# Minibinder mutations against a Bacillota MutT/nudix family protein

A leucine in a loop, flanked by glutamates, a serine and a proline, marks the binding site on this MutT/nudix family protein from Bacillota. Facing it is a helical minibinder of 67 residues. Every structure and binding effect described here is computed, with none measured.

Target sequence: MGMSDYYKKLREKVGDELIFMPSVAGIVRNDLGEILLQNKGNGEKWSLPAGAIELGEAPAEAVVREVWEETGLYVVPIKLLGVFGGKDYRYQYPNGHQVEYNIFMFECVIQSEELSPVDNETAELQYFSPSNMPELALPYPTDLFLHNENNELYFQWNEQWLKNLSQK

Starting binder: RAGIYSERSLERLEELSEAALEETGGDEEAARELLIRAWKRMGKGVDDPAYRAALDEVYRRFLRRRR

That leucine is the target's Leu115, and the binder initially meets it with Glu23 on helix 1 and Leu34 on helix 2. Mutations are always in the binder. Each variant is built on and compared with the template, the best design up to that point.

## S9R/R41M

Ser9 on helix 1 grazes target Asp31. Arg41 on helix 2 hydrogen-bonds to the backbone of target Thr71 and Glu114, packs against Leu125, and bonds through its own backbone to Tyr127. The variant is predicted to underperform the template, and has no reliable pose. Methionine lacks arginine's hydrogen-bonding tip, a plausible cause.

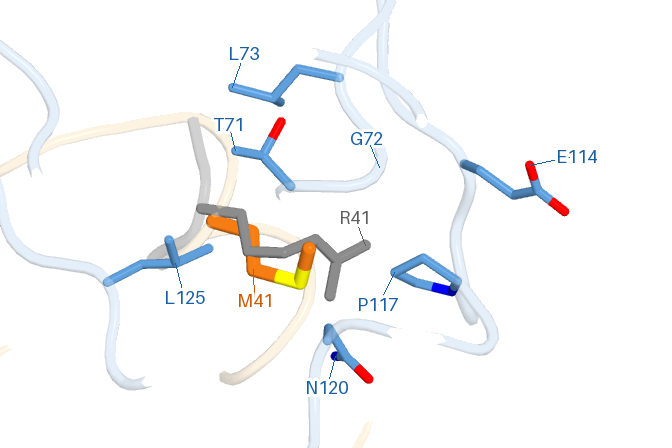
R41M near target Thr71, Glu114 and Leu125, with the old side chain gray, the new one orange and target residues blue. Dashes in these pictures mark polar contacts in a single prediction; some don't hold up in repeat predictions, and the text doesn't count them.

## L34D/K40L

On helix 2, Leu34 packs against target Leu115, while Lys40 skims target Leu125 and Tyr127. L34D/K40L is computed to be unfavorable for binding. No convincing complex emerges, perhaps because aspartate is a poor partner for a hydrophobic leucine.

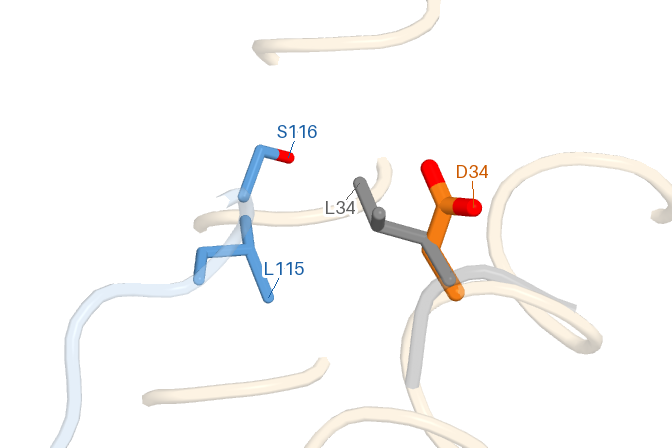
L34D beside target Leu115 and Ser116.

## R12L/A38L

Arg12 on helix 1 lightly touches target Glu113, and Ala38 on helix 2 just reaches target Leu115. Swap in both leucines and the design ends up a weaker binder in the prediction. Its placement is uncertain. Lost charge at 12 or crowding at 38 could be responsible.

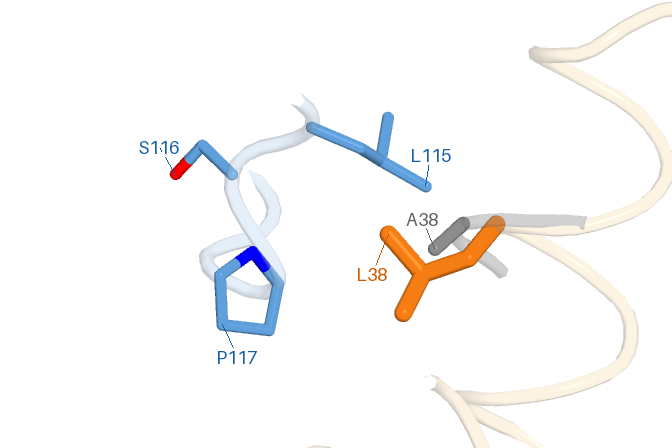
A38L with target Leu115, Ser116 and Pro117.

## A38V/R41K

Ala38 borders target Leu115, and Arg41 bonds to the target backbone at Thr71 and Glu114. This pair seems to hurt predicted binding, leaving no dependable pose. Lysine keeps the charge but cannot reproduce arginine's spread of hydrogen bonds, and valine adds branching that may fit poorly.

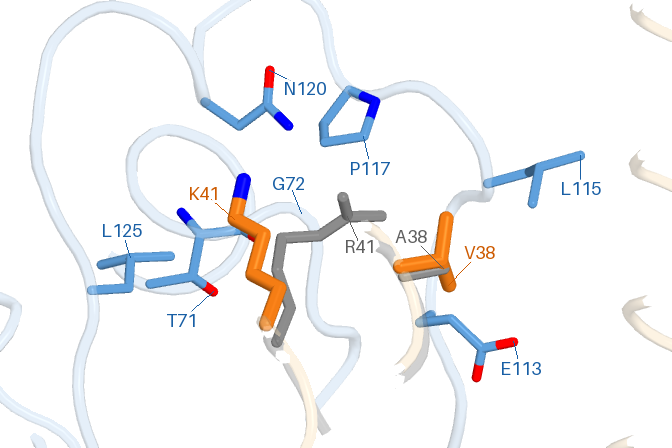
R41K and A38V near target Thr71, Glu113, Leu115 and Leu125.

## R41Q/Y51F

Arg41 links target Thr71, Glu114 and Leu125, whereas Tyr51 on helix 3 has no lasting target contact. With R41Q/Y51F introduced, predicted affinity falls and the docking becomes unreliable. Glutamine, shorter and uncharged, is the likelier cause given its place at the interface.

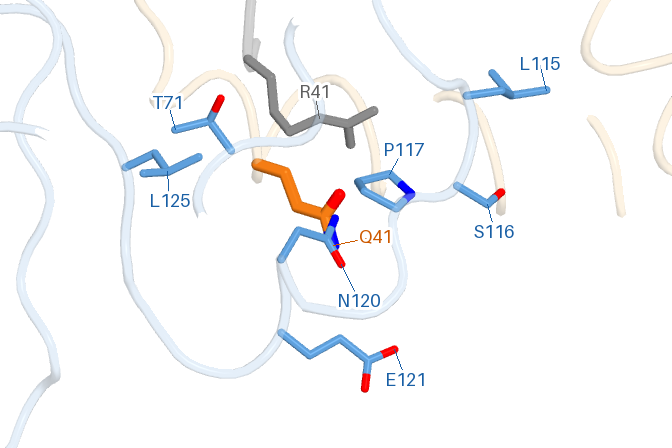
R41Q near target Thr71, Leu115 and Leu125.

## R12K/R37S

Arg12 brushes target Glu113, and Arg37 on helix 2 makes no consistent contact. Modelled binding goes down with these mutations, and no clear pose results. The contacts explain little, though serine removes a positive charge from a binder facing an acidic loop.

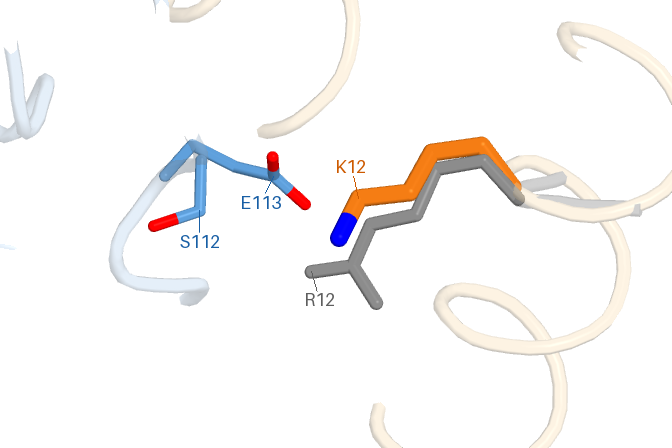
R12K beside target Ser112 and Glu113.

## A20M/K40L

Ala20 on helix 1 sits at the edge of target Leu115, and Lys40 lies loosely by target Leu125 and Tyr127. Assessed computationally, the variant underperforms the template and lacks a trustworthy pose. Methionine may be too large for the space, although K40L could also contribute.

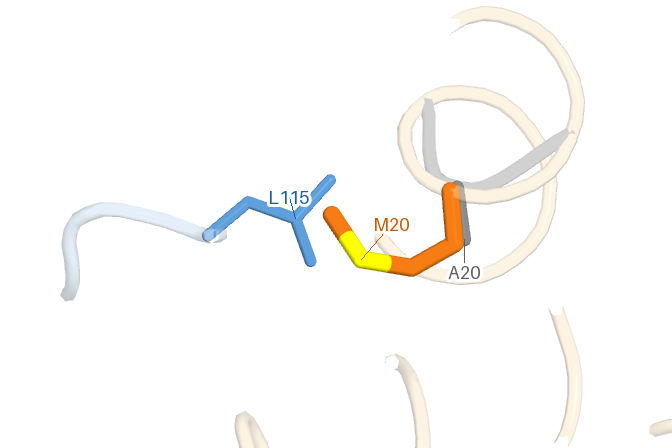
A20M beside target Leu115.

## E23D/R41K

Glu23 packs against target Leu115 and hydrogen-bonds to Ser116, while Arg41 holds the target backbone at Thr71 and Glu114. E23D/R41K is predicted to be unfavorable for binding, with no settled pose. Both charges are preserved, suggesting that side-chain reach or shape matters.

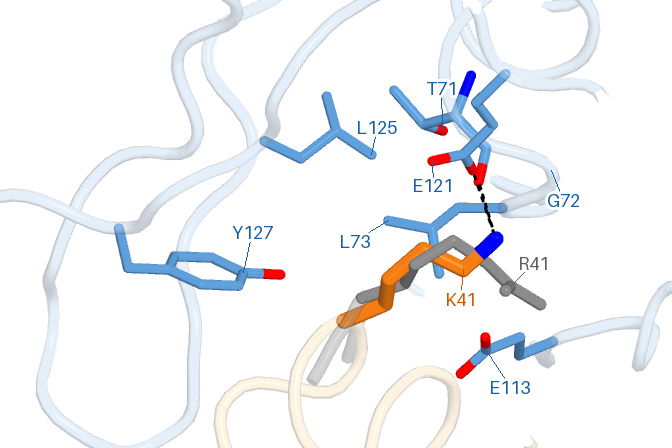
R41K near target Thr71, Glu113, Leu125 and Tyr127.

## E23M/K40Y

Glu23 contacts target Leu115 and Ser116, and Lys40 grazes target Leu125 and Tyr127. Swap in methionine and tyrosine and the expected result is a weaker binder. The model cannot place it with confidence. Losing Lys40's charge may matter, since that is common to all the variants tried there.

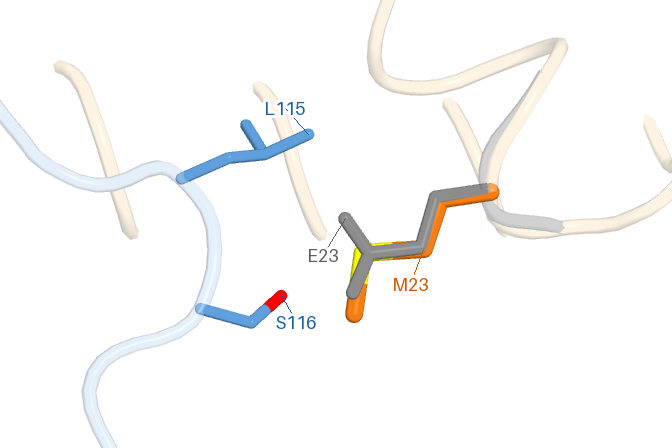
E23M with target Leu115 and Ser116.

## A19V/L34A

Ala19 on helix 1 only brushes target Leu115, while Leu34 rests firmly against it. A first look at A19V/L34A suggests that it hurts modelled binding. The pose is unresolved. Alanine probably leaves Leu115 less covered, and valine is also less suited to a helix than the alanine it replaces.

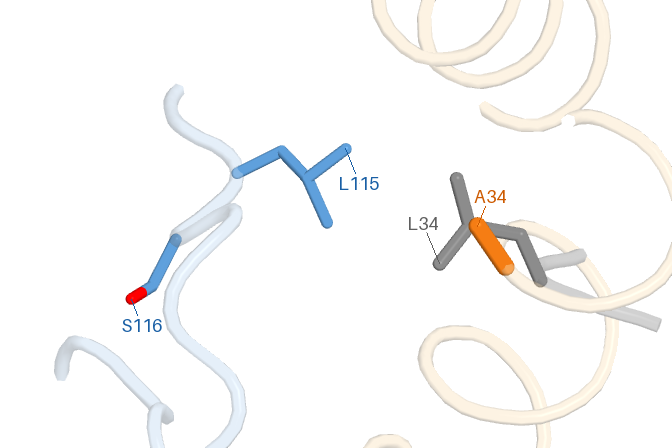
L34A beside target Leu115 and Ser116.

## E23K/K44F

Glu23 lies against target Leu115 and bonds to Ser116. Lys44, in the loop after helix 2, forms a salt bridge with target Asp31. With E23K/K44F introduced, predicted affinity rises sharply, and this variant becomes the template.

Lys23 lightly touches target Glu114, Leu115 and Pro117, and Phe44 packs against Asp31. Binder Ser9 now hydrogen-bonds to Asp31, while Arg12 gains a salt bridge there and a bond to the target's Ile110 backbone. Arg41 loses its Thr71 bond and Leu125 packing. Reversing the charge at 23 plausibly suits the acidic loop, but neither mutation is tested alone.

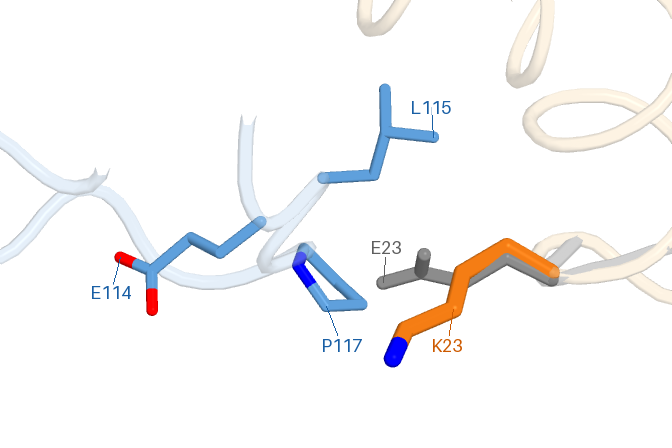
E23K near target Glu114, Leu115 and Pro117.

## A20V/A38V

In this template, Ala20 grazes target Leu115 and Ala38 packs against target Glu113. Predicted binding goes down steeply with the valines, and no credible pose remains. Branched side chains may keep the helices from closely approaching the loop, consistent with the earlier enlargements at both positions.

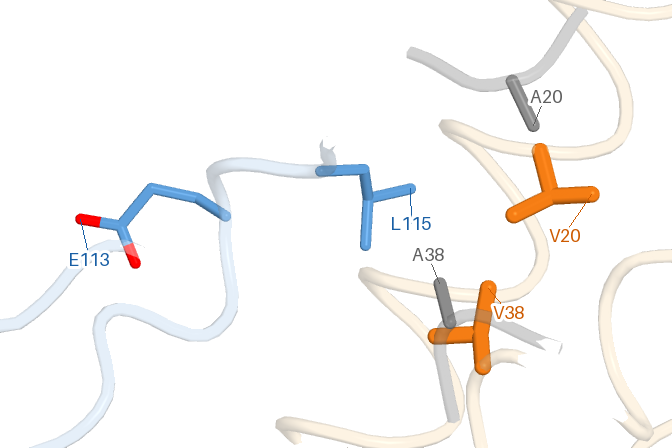
A38V and A20V with target Glu113 and Leu115.

## L34D/A38P

Leu34 now skims target Leu115, Ser116 and Pro117, and Ala38 rests against target Glu113. The variant is computed to underperform the template by a wide margin, without a reliable pose. Proline likely disrupts helix 2, while aspartate brings negative charge to an already acidic loop.

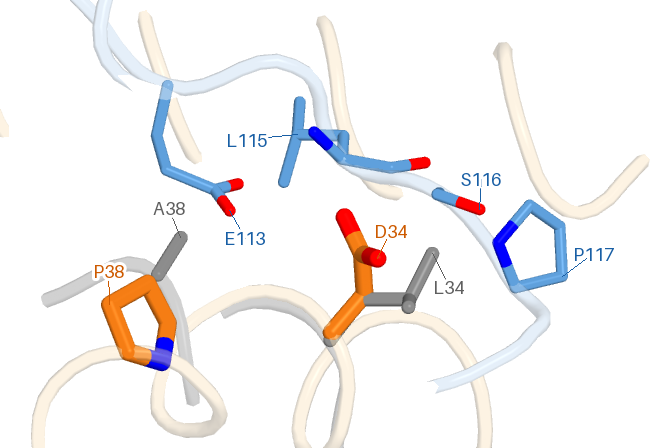
A38P and L34D near target Glu113, Leu115, Ser116 and Pro117.

## E33R/Y51R

Neither Glu33 on helix 2 nor Tyr51 on helix 3 keeps steady contact with the target. E33R/Y51R is favorable for predicted binding and is carried forward. The new arginines make no steady contact either, but binder Arg37 gains a salt bridge with target Glu113, and Ser9 loses its bond to target Asp31. Added positive charge may help at a distance.

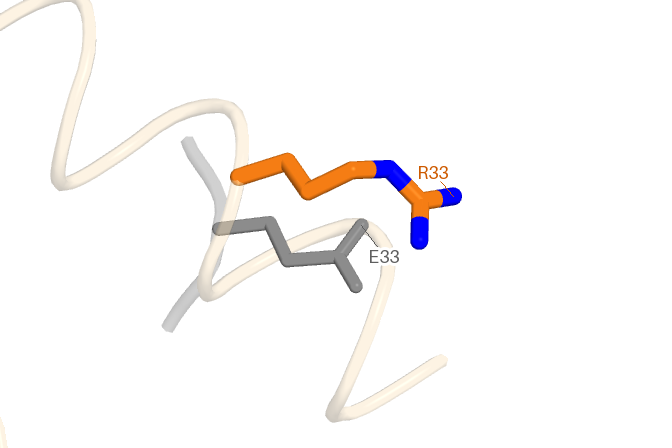
E33R, with no target residue close enough to be drawn.

## S9A/L55A

Ser9 just reaches target Asp31, and Leu55 has no persistent target contact. Swap in both alanines and the design ends up a stronger predicted binder, becoming the new template. Ala9 still grazes Asp31, and Ala55 stays off the interface. Binder Arg41 regains its bond to the target's Thr71 backbone, packs against that residue and forms a salt bridge with Glu114. The effect looks indirect, and the contacts do not reveal its origin.

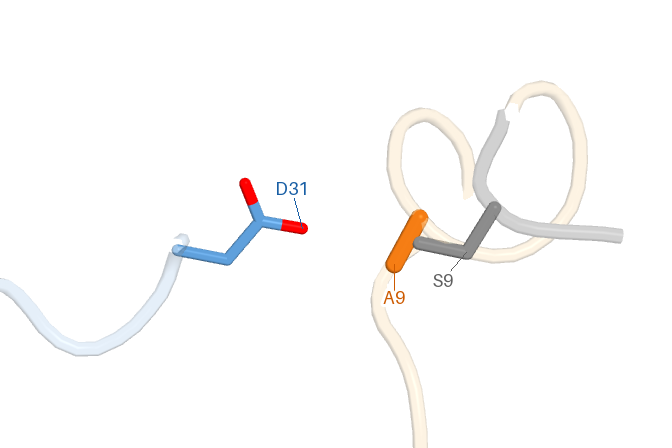
S9A beside target Asp31.

## L16M/R37K

Leu16 on helix 1 packs against target Leu115. Arg37 forms a salt bridge with target Glu113, bonds to the Ser116 backbone and packs against Asp119. This pair seems to hurt computed binding badly, so the template stays.

Met16 only brushes target Glu113, and Lys37 shifts to a Pro117 backbone bond and an Asp119 salt bridge. Binder Lys23 gains a bond to the target's Leu115 backbone and Leu34 packs against Pro117. However, Arg41 loses its Thr71 bond, Glu113 packing and Glu114 salt bridge, which probably outweighs those gains.

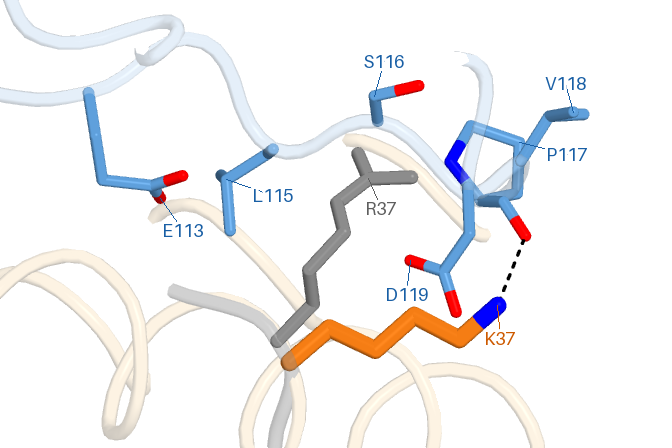
R37K near target Glu113, Ser116, Pro117 and Asp119.

## L34F/R51W

Leu34 packs against target Leu115, and Arg51 lightly touches target Leu32. With both aromatics introduced, modelled affinity falls sharply and no dependable pose is found. Phenylalanine may fit Leu115 less well than leucine does, and tryptophan removes a positive charge.

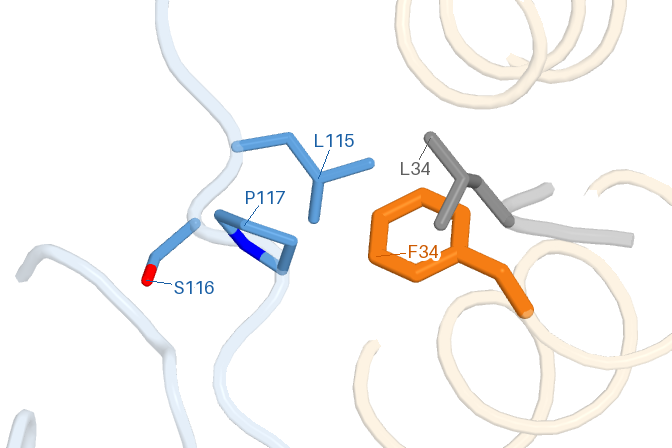
L34F with target Leu115, Ser116 and Pro117.

## The resulting design

The best design combines E23K/K44F, E33R/Y51R and S9A/L55A. It is predicted to bind far better than the starting binder, with a confidently modelled interface.

Final binder: RAGIYSERALERLEELSEAALEKTGGDEEAARRLLIRAWKRMGFGVDDPARRAAADEVYRRFLRRRR

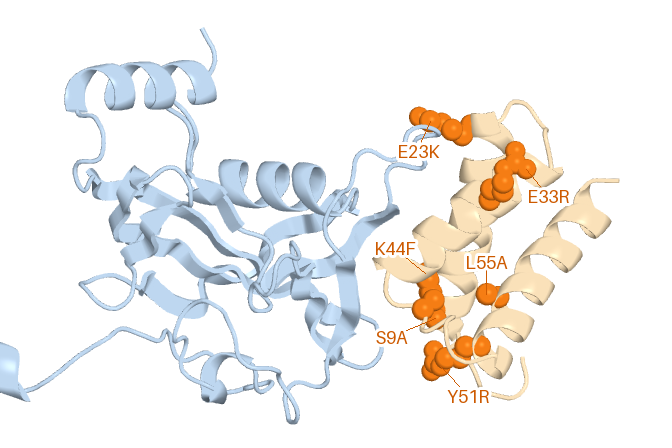
The whole final complex, with the target pale blue, the binder pale orange and side chains that differ from the start as orange spheres.

## What this target wants from a binder

The predictions favor a snug nonpolar cradle for target Leu115, formed by binder Leu16, Ala20, Leu34 and Lys23, presumably through its aliphatic stem. Nearby, binder Ala38 packs against target Glu113, and Met42 covers Leu73, Ile110, Ser112 and Glu113.

Around this core, they favor arginines that pair with acids and backbone. Binder Arg41 forms salt bridges with target Glu113, Glu114 and Asp119 and hydrogen-bonds to Thr71 and Tyr127. Binder Arg37 engages target Glu113, Ser116 and Asp119, Arg12 bonds to the Ile110 backbone, and the backbone of Gly43 bonds to Asn30. Phe44, Arg33, Arg51, Ala9 and Ala55 also belong to the favored binder, though their individual contributions are unknown.

The predictions disfavor replacing binder Arg12, Arg37 or Arg41, even with lysine, as well as enlarging Ala20 or Ala38, exchanging Leu16 or Leu34, and making Lys40 hydrophobic. Because every variant pairs its mutations, each of these preferences remains an inference.